Designing a minibinder for a Deinococcus Xre family regulator

A helical tyrosine sits in the middle of the binding site on this target, a DNA-binding Xre family transcriptional regulator from Deinococcus. A 75-residue minibinder faces it with its first two helices. Every verdict on binding here is computed from predicted structures, and nothing is measured.

Target sequence: MSYTHWKLASLLAERGFSAYALAKASGISQPNTIYRIAKPGHEPKRVDLPTLTAVLDGLRKLTGEDIQIADVLEYVPDLES

Starting binder: HMSGIDRSIYRFAQDAQRIAFRILANNDPDSLRARKAMEIVYQSVYVMDTINEGGSLEEVLAAADELLALIRAAQ

Backbone model:
């Protein structure tokens, strides 16, 4: 079956940053919003677009890389022969 | 509307999170202490969310027990 996969926790781990560091870099006023979606092994049901922007901005600040949506969210379509 | 016991557990989760933030602010993010503090942050959010979303007392107590276990493991 097709599915989406949220990759924020693994990206943070790969780059050596905590969700705490991301929450600070993102400038989000309610940092628990970041912690809900950064927990390892947890797939969020919803991420608001302003939150997604804050995450991407924070990740760019922390990493210095050209972070894009595909780095934090993957779509895996159903395979066909 | 929270019950009195829900309010007490919510405050416990907030206090645990504040302590964890102090640890995170004063330690290398790669350190074991910082990683254990992040576990406390994640569980404290889960406790607060369980209460806010109307979880049963059994669910709230189980979440709080796990938070307490994480705090004890970090000492």
């Amino acid at each position: 079956m097709s599915y989406t996969h949220w990759k924020l926790a693994s990206l943070l781990a790969e780059r050596g940053f905590s969700a705490y560091a991301l929450a600070k870099a993102s400038g989000i006023s309610q940092p628990n919003t970041i912690y809900r979606i950064a927990k390892p092994g947890h797939e969020p049901k919803r991420v608001d677009l302003p939150t997604l922007t804050a995450v991407l901005d924070g990740l760019r600040k922390l990493t210095g890389e050209d972070i894009q949506i595909a780095d934090v969210l993957e779509y895996v379509p159903d395979l066909e022969s | 509307h929270m019950s009195g016991i829900d309010r007490s557990i919510y405050r416990f989760a907030q206090d645990a999170q504040r302590i964890a933030f102090r640890i995170l602010a004063n330690n290398d993010p790669d350190s074991l202490r910082a990683r254990k503090a992040m576990e406390i942050v994640y569980q404290s959010v889960y406790v607060m969310d369980t209460i806010n979303e109307g979880g049963s007392l059994e669910e709230v107590l189980a979440a709080a027990d796990e938070l307490l276990a994480l705090i004890r493991a970090a000492q």

Each design is made from the best one so far, called the parent, and compared with it.

Binder L24, in helix 1, rests against target Y20. Should L24A be kept or cut, or does it not matter? Cut it, because predicted binding worsens. The design has no reliable pose, and a likely reason is that this parent depends on the leucine's nonpolar contact with the ring.

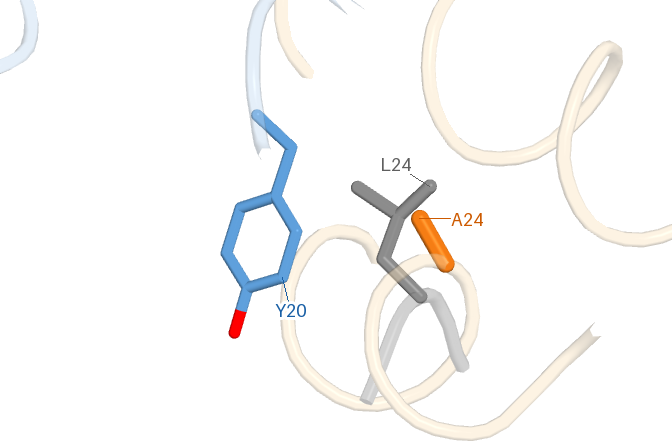
L24A laid onto the parent's pose near target Y20, with the old side chain gray, the new one orange and target residues blue. In every panel, a dashed line is a polar contact in that particular model; only those that persist from model to model count as bonds in the text.

Binder Q17, in helix 1, hydrogen-bonds to target N32, while binder D30, in a loop, grazes target G16. How do Q17L and D30N together alter recognition of the target? Predicted recognition worsens, and the binder's placement becomes uncertain. Leucine cannot make the glutamine's hydrogen bond, which may explain the loss, but neither change is tested alone.

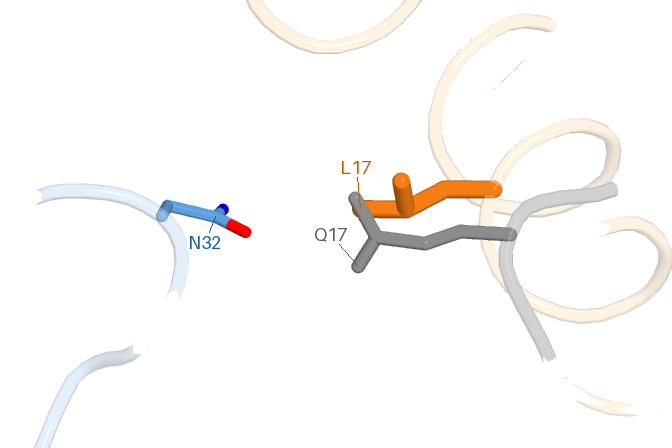
Q17L with target N32.

Binder Q43, in helix 2, only brushes target K39. Is the Q43R design a poorer binder than the parent? Yes, it is predicted to be far poorer. No dependable pose emerges, perhaps because the arginine brings a positive charge close to the lysine.

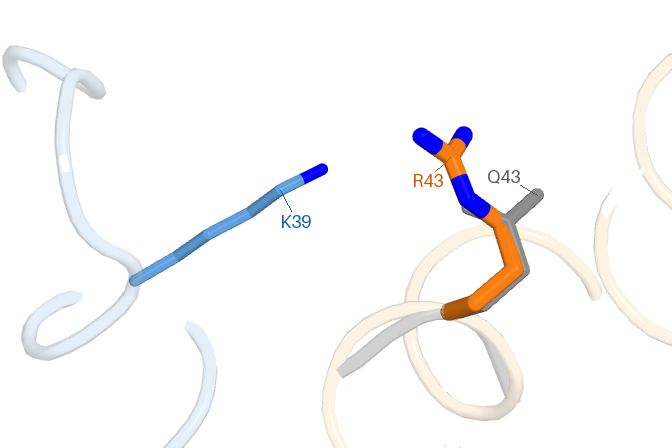
Q43R laid onto the parent's pose, with target K39.

Binder F21, in helix 1, lies against target Y20 and Y35. How should F21D rank against the parent? Above it in predicted binding, so this design becomes the parent. The aspartate hardly reaches either tyrosine, and the contacts do not explain the gain.

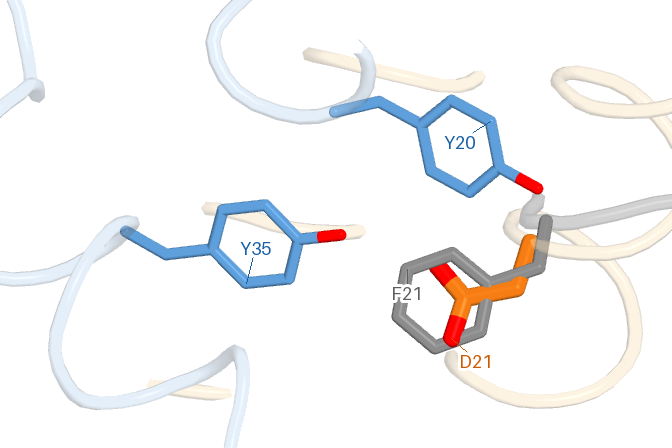
F21D with target Y20 and Y35.

In helix 2, binder Y42 contacts target A19, Y35, A38, K39 and P40 and hydrogen-bonds to the A38 backbone. Binder V45 meets target N32 and Y35. What happens if we go with Y42A and V45F? Predicted binding gets much weaker, with no trustworthy pose. Stripping away a broad contact, crowding a snug one, or both could be responsible.

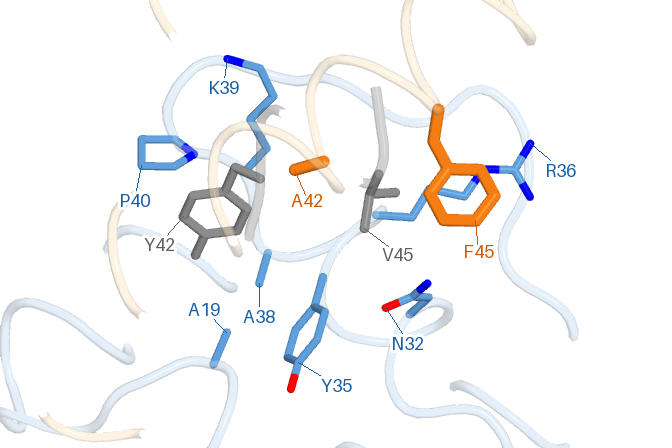
Y42A and V45F with target A19, N32, Y35, R36, A38, K39 and P40.

Binder M38, in helix 2, nestles against target A19, Y20 and Y35. What is the call on M38D: keep, cut or indifferent? Cut, since modelled binding is far worse and the binder finds no clear placement. In this parent, replacing nonpolar packing with a second negative charge near binder D21 is probably costly.

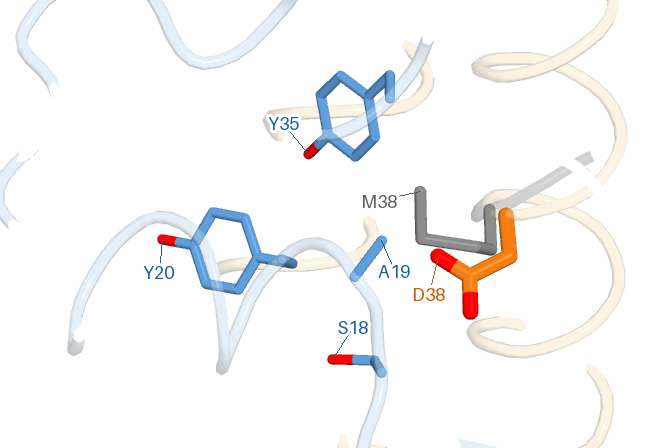
M38D with target S18, A19, Y20 and Y35.

Binder Y42 covers the patch formed by target A19, Y35, A38, K39 and P40. How does Y42R alter recognition? It is predicted to worsen sharply, leaving the pose unresolved. A charged group probably suits this largely nonpolar contact poorly, and target K39 may also repel it.

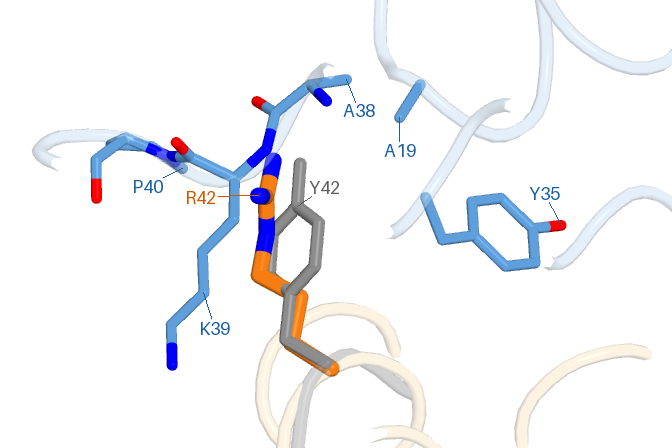
Y42R laid onto the parent's pose, with target A19, Y35, A38, K39 and P40.

Binder V41, in helix 2, sits against target Y35. Does V41F make a poorer binder than the parent? Yes, according to the prediction. The binder takes a different pose, in which the phenylalanine has no consistent contact with the target. The ring may be too large for the valine's space.

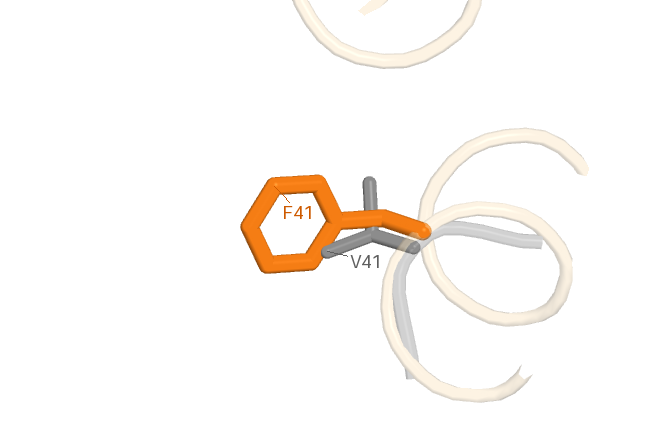
V41F with the old binder laid onto the new pose and no target residue close enough to draw.

The ring of binder Y42 lies across target Y35 and its neighbours, and the residue hydrogen-bonds to the backbone of target A38. Where should Y42D rank against the parent? Far below it in computed binding, with no convincing pose. Short, charged aspartate probably cannot cover the surface that tyrosine does.

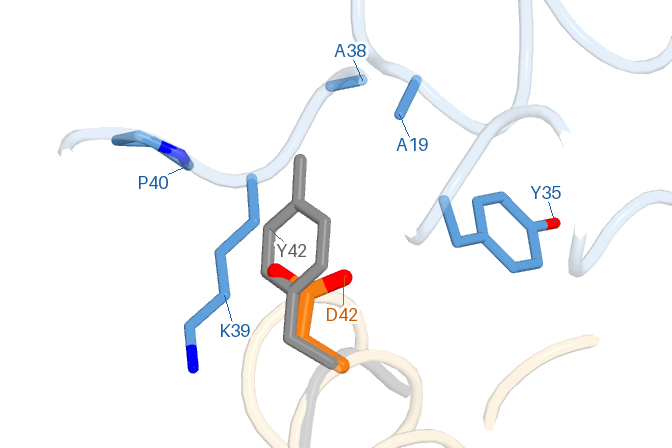
Y42D laid onto the parent's pose, with target A19, Y35, A38, K39 and P40.

Binder V45 fits against target N32 and Y35. What happens with V45F alone? Predicted binding becomes much weaker, and the placement is unreliable. The helix probably runs too close to the target here to admit a ring. This change could account for the earlier loss with Y42A and V45F, so the alanine's own effect remains unknown.

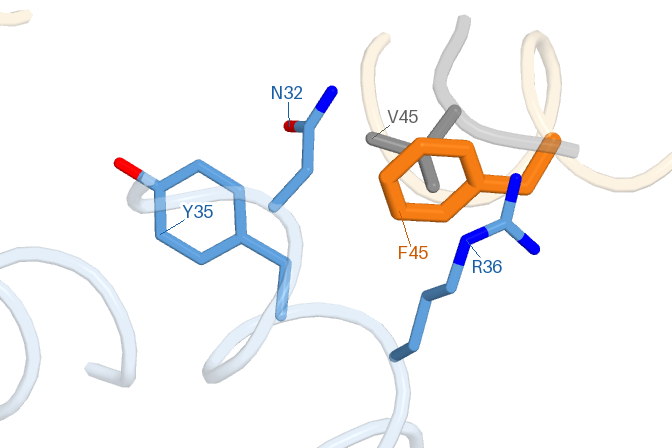
V45F with target N32, Y35 and R36.

Binder M38 supplies a flexible, nonpolar contact with target A19, Y20 and Y35. Is M38R one to keep, cut or shrug at? Cut it, as predicted binding worsens. The arginine holds no lasting target contact. Binder E53 gains a salt bridge to target R46, but binder L24 leaves target Y20, and binder Y42 loses target A19 and its backbone hydrogen bond. The long, charged side chain seems to unsettle its neighbours.

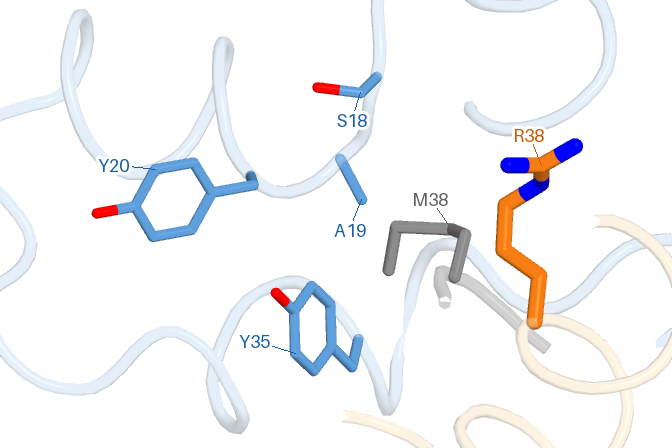
M38R with target S18, A19, Y20 and Y35.

Binder Y42 spans target A19, Y35, A38, K39 and P40. How does Y42W affect recognition? Predicted recognition is about the same, so the parent stays. Tryptophan keeps these contacts except A19, and hydrogen-bonds to the target backbone at Y35 instead of A38. Binder D21 and A25 gain contact with target Y20, and D21 hydrogen-bonds to target Y35, while binder D49 stops packing against target R36. Another uncharged ring appears to do much the same job.

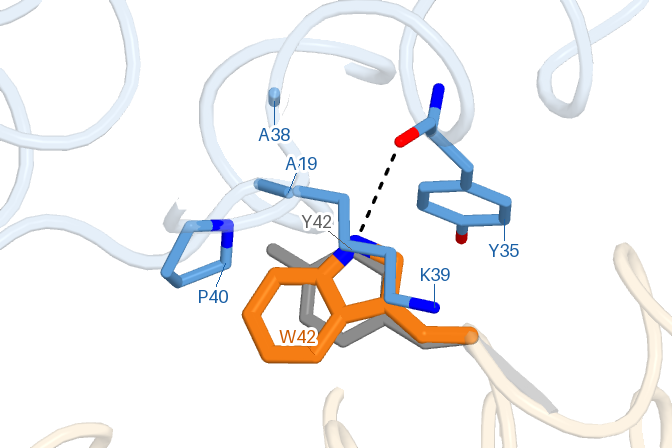
Y42W with target A19, Y35, A38, K39 and P40.

Binder L24 still leans on target Y20, now in a parent carrying D21. Does L24A give a poorer binder here? No, it gives a better predicted binder, which becomes the parent. The alanine makes no regular target contact, and binder Y46 now meets target H42. Binder M38 loses target A19, binder V45 loses target Y35, and binder Y42 gives up its backbone hydrogen bond. These shifts do not clearly explain the gain, but the effect of L24A evidently depends on position 21.

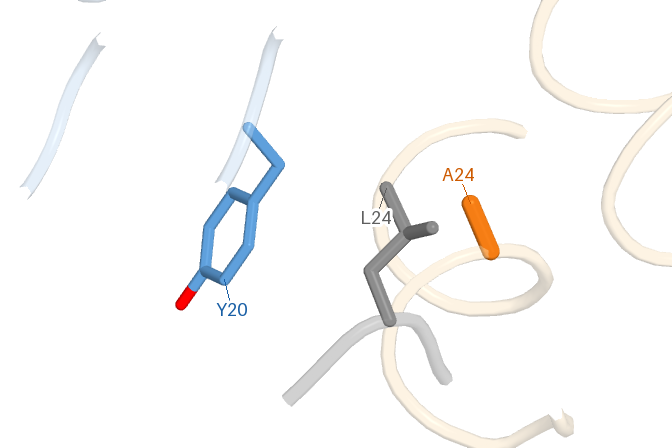
L24A with target Y20.

Binder Q17 reaches from helix 1 to hydrogen-bond with target N32. How should Q17N rank against the parent? Far below it in predicted binding. Yet asparagine still bonds to N32, binder D21 gains a hydrogen bond to target Y35, and binder A25 meets target Y20. The contacts leave this loss unexplained.

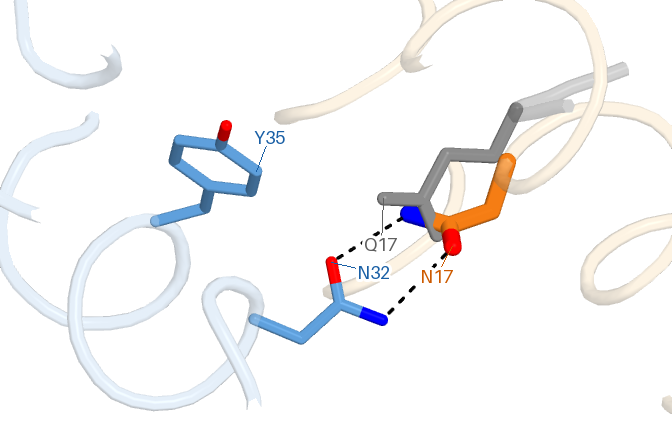
Q17N with target N32 and Y35.

In this parent, binder Y42 touches target A19, Y35, A38, K39 and P40 without the backbone hydrogen bond. What happens if we go with Y42L? Predicted binding improves, and the change is carried forward. Leucine sits against target Y35 and K39, binder A25 and M38 gain contact with target Y20, and binder Q43 hydrogen-bonds to target K39. A smaller hydrophobic side chain may preserve the essential packing while letting its neighbours settle closer.

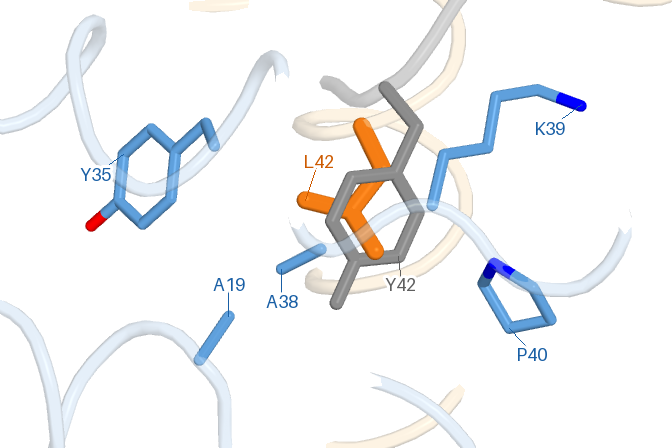
Y42L with target A19, Y35, A38, K39 and P40.

The parent now carries D21, A24 and L42, and its M38 lies against target A19, Y20 and Y35. Is M38D a keep, a cut or neither in this setting? A cut, with far worse predicted binding. The aspartate only skims target S18 and Y20, and binder E53 loses its salt bridge to target R46. Little seems to replace the methionine's packing, and binder D21 may repel the new charge.

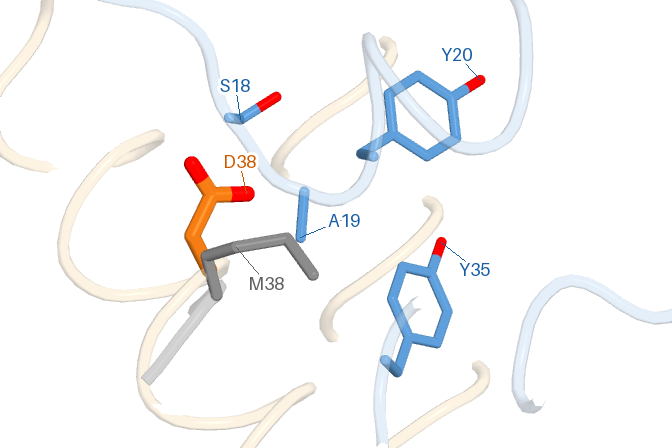
M38D with target S18, A19, Y20 and Y35.

Binder D21 makes only glancing contact with target Y35, while binder M38 rests on target A19, Y20 and Y35. How do D21F and M38D together alter recognition? Predicted recognition improves, and both changes are kept. F21 packs against target Y20, P31 and Y35. D38 touches target A19 and Y35 and hydrogen-bonds to Y35 and to the backbone of A19 and Y20. Binder A24 meets target Y20, binder L42 meets target A38, and binder R35 bonds to the backbone of target G16, although binder E53 loses its salt bridge to target R46.

M38D alone fares badly on the same parent, so restoring F21 is what makes it acceptable. The ring probably steadies the tyrosines and removes a competing charge, letting the aspartate accept hydrogen bonds from backbone amides at the start of a target helix. D21F alone is untested on this parent.

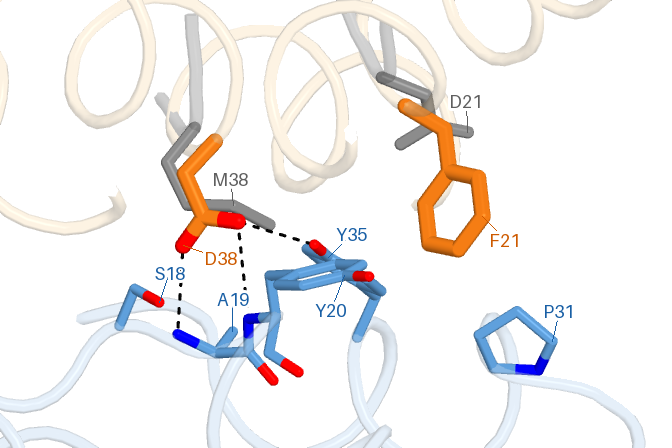
M38D and D21F with target S18, A19, Y20, P31 and Y35.

This design is the best overall. It differs from the start by L24A, M38D and Y42L, is predicted to bind far better, and has a confidently modelled interface.

Final binder: HMSGIDRSIYRFAQDAQRIAFRIAANNDPDSLRARKADEIVLQSVYVMDTINEGGSLEEVLAAADELLALIRAAQ

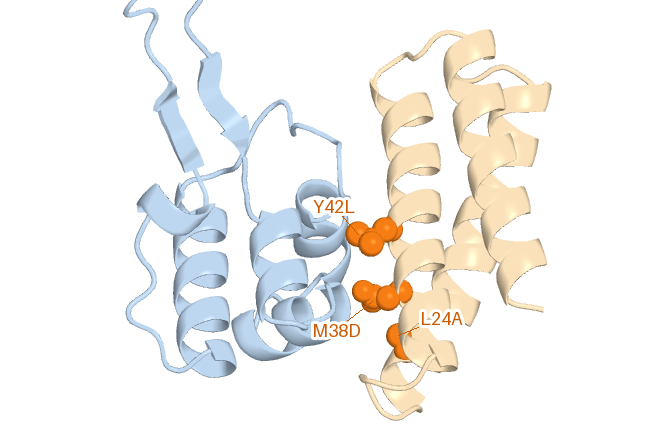
The whole final complex, with the target pale blue, the binder pale orange and side chains that differ from the start as orange spheres.

The predictions favor a binder that surrounds target Y35 with well-fitted nonpolar side chains: phenylalanine at 21, compact valines at 41 and 45, and leucine at 42, where tyrosine or tryptophan also serves. At binder position 38, methionine suits designs with D21, whereas aspartate is favored only in the design that also has F21. Alanine at 24 likewise depends on its surroundings, so these positions are best judged together.

Around that core, the favored design keeps polar links from binder Q17 to target N32, binder Q43 to target K39 and binder R35 to the backbone of target G16. Binder D49 and E53 form salt bridges with target R36 and K45 respectively, and binder Y46 lies against target K39 and H42, though none of these three binder positions is varied. The predictions disfavor phenylalanine at 41 or 45, either charge at 42, arginine at 38 or 43, shortening Q17 to asparagine, and aspartates at both 21 and 38.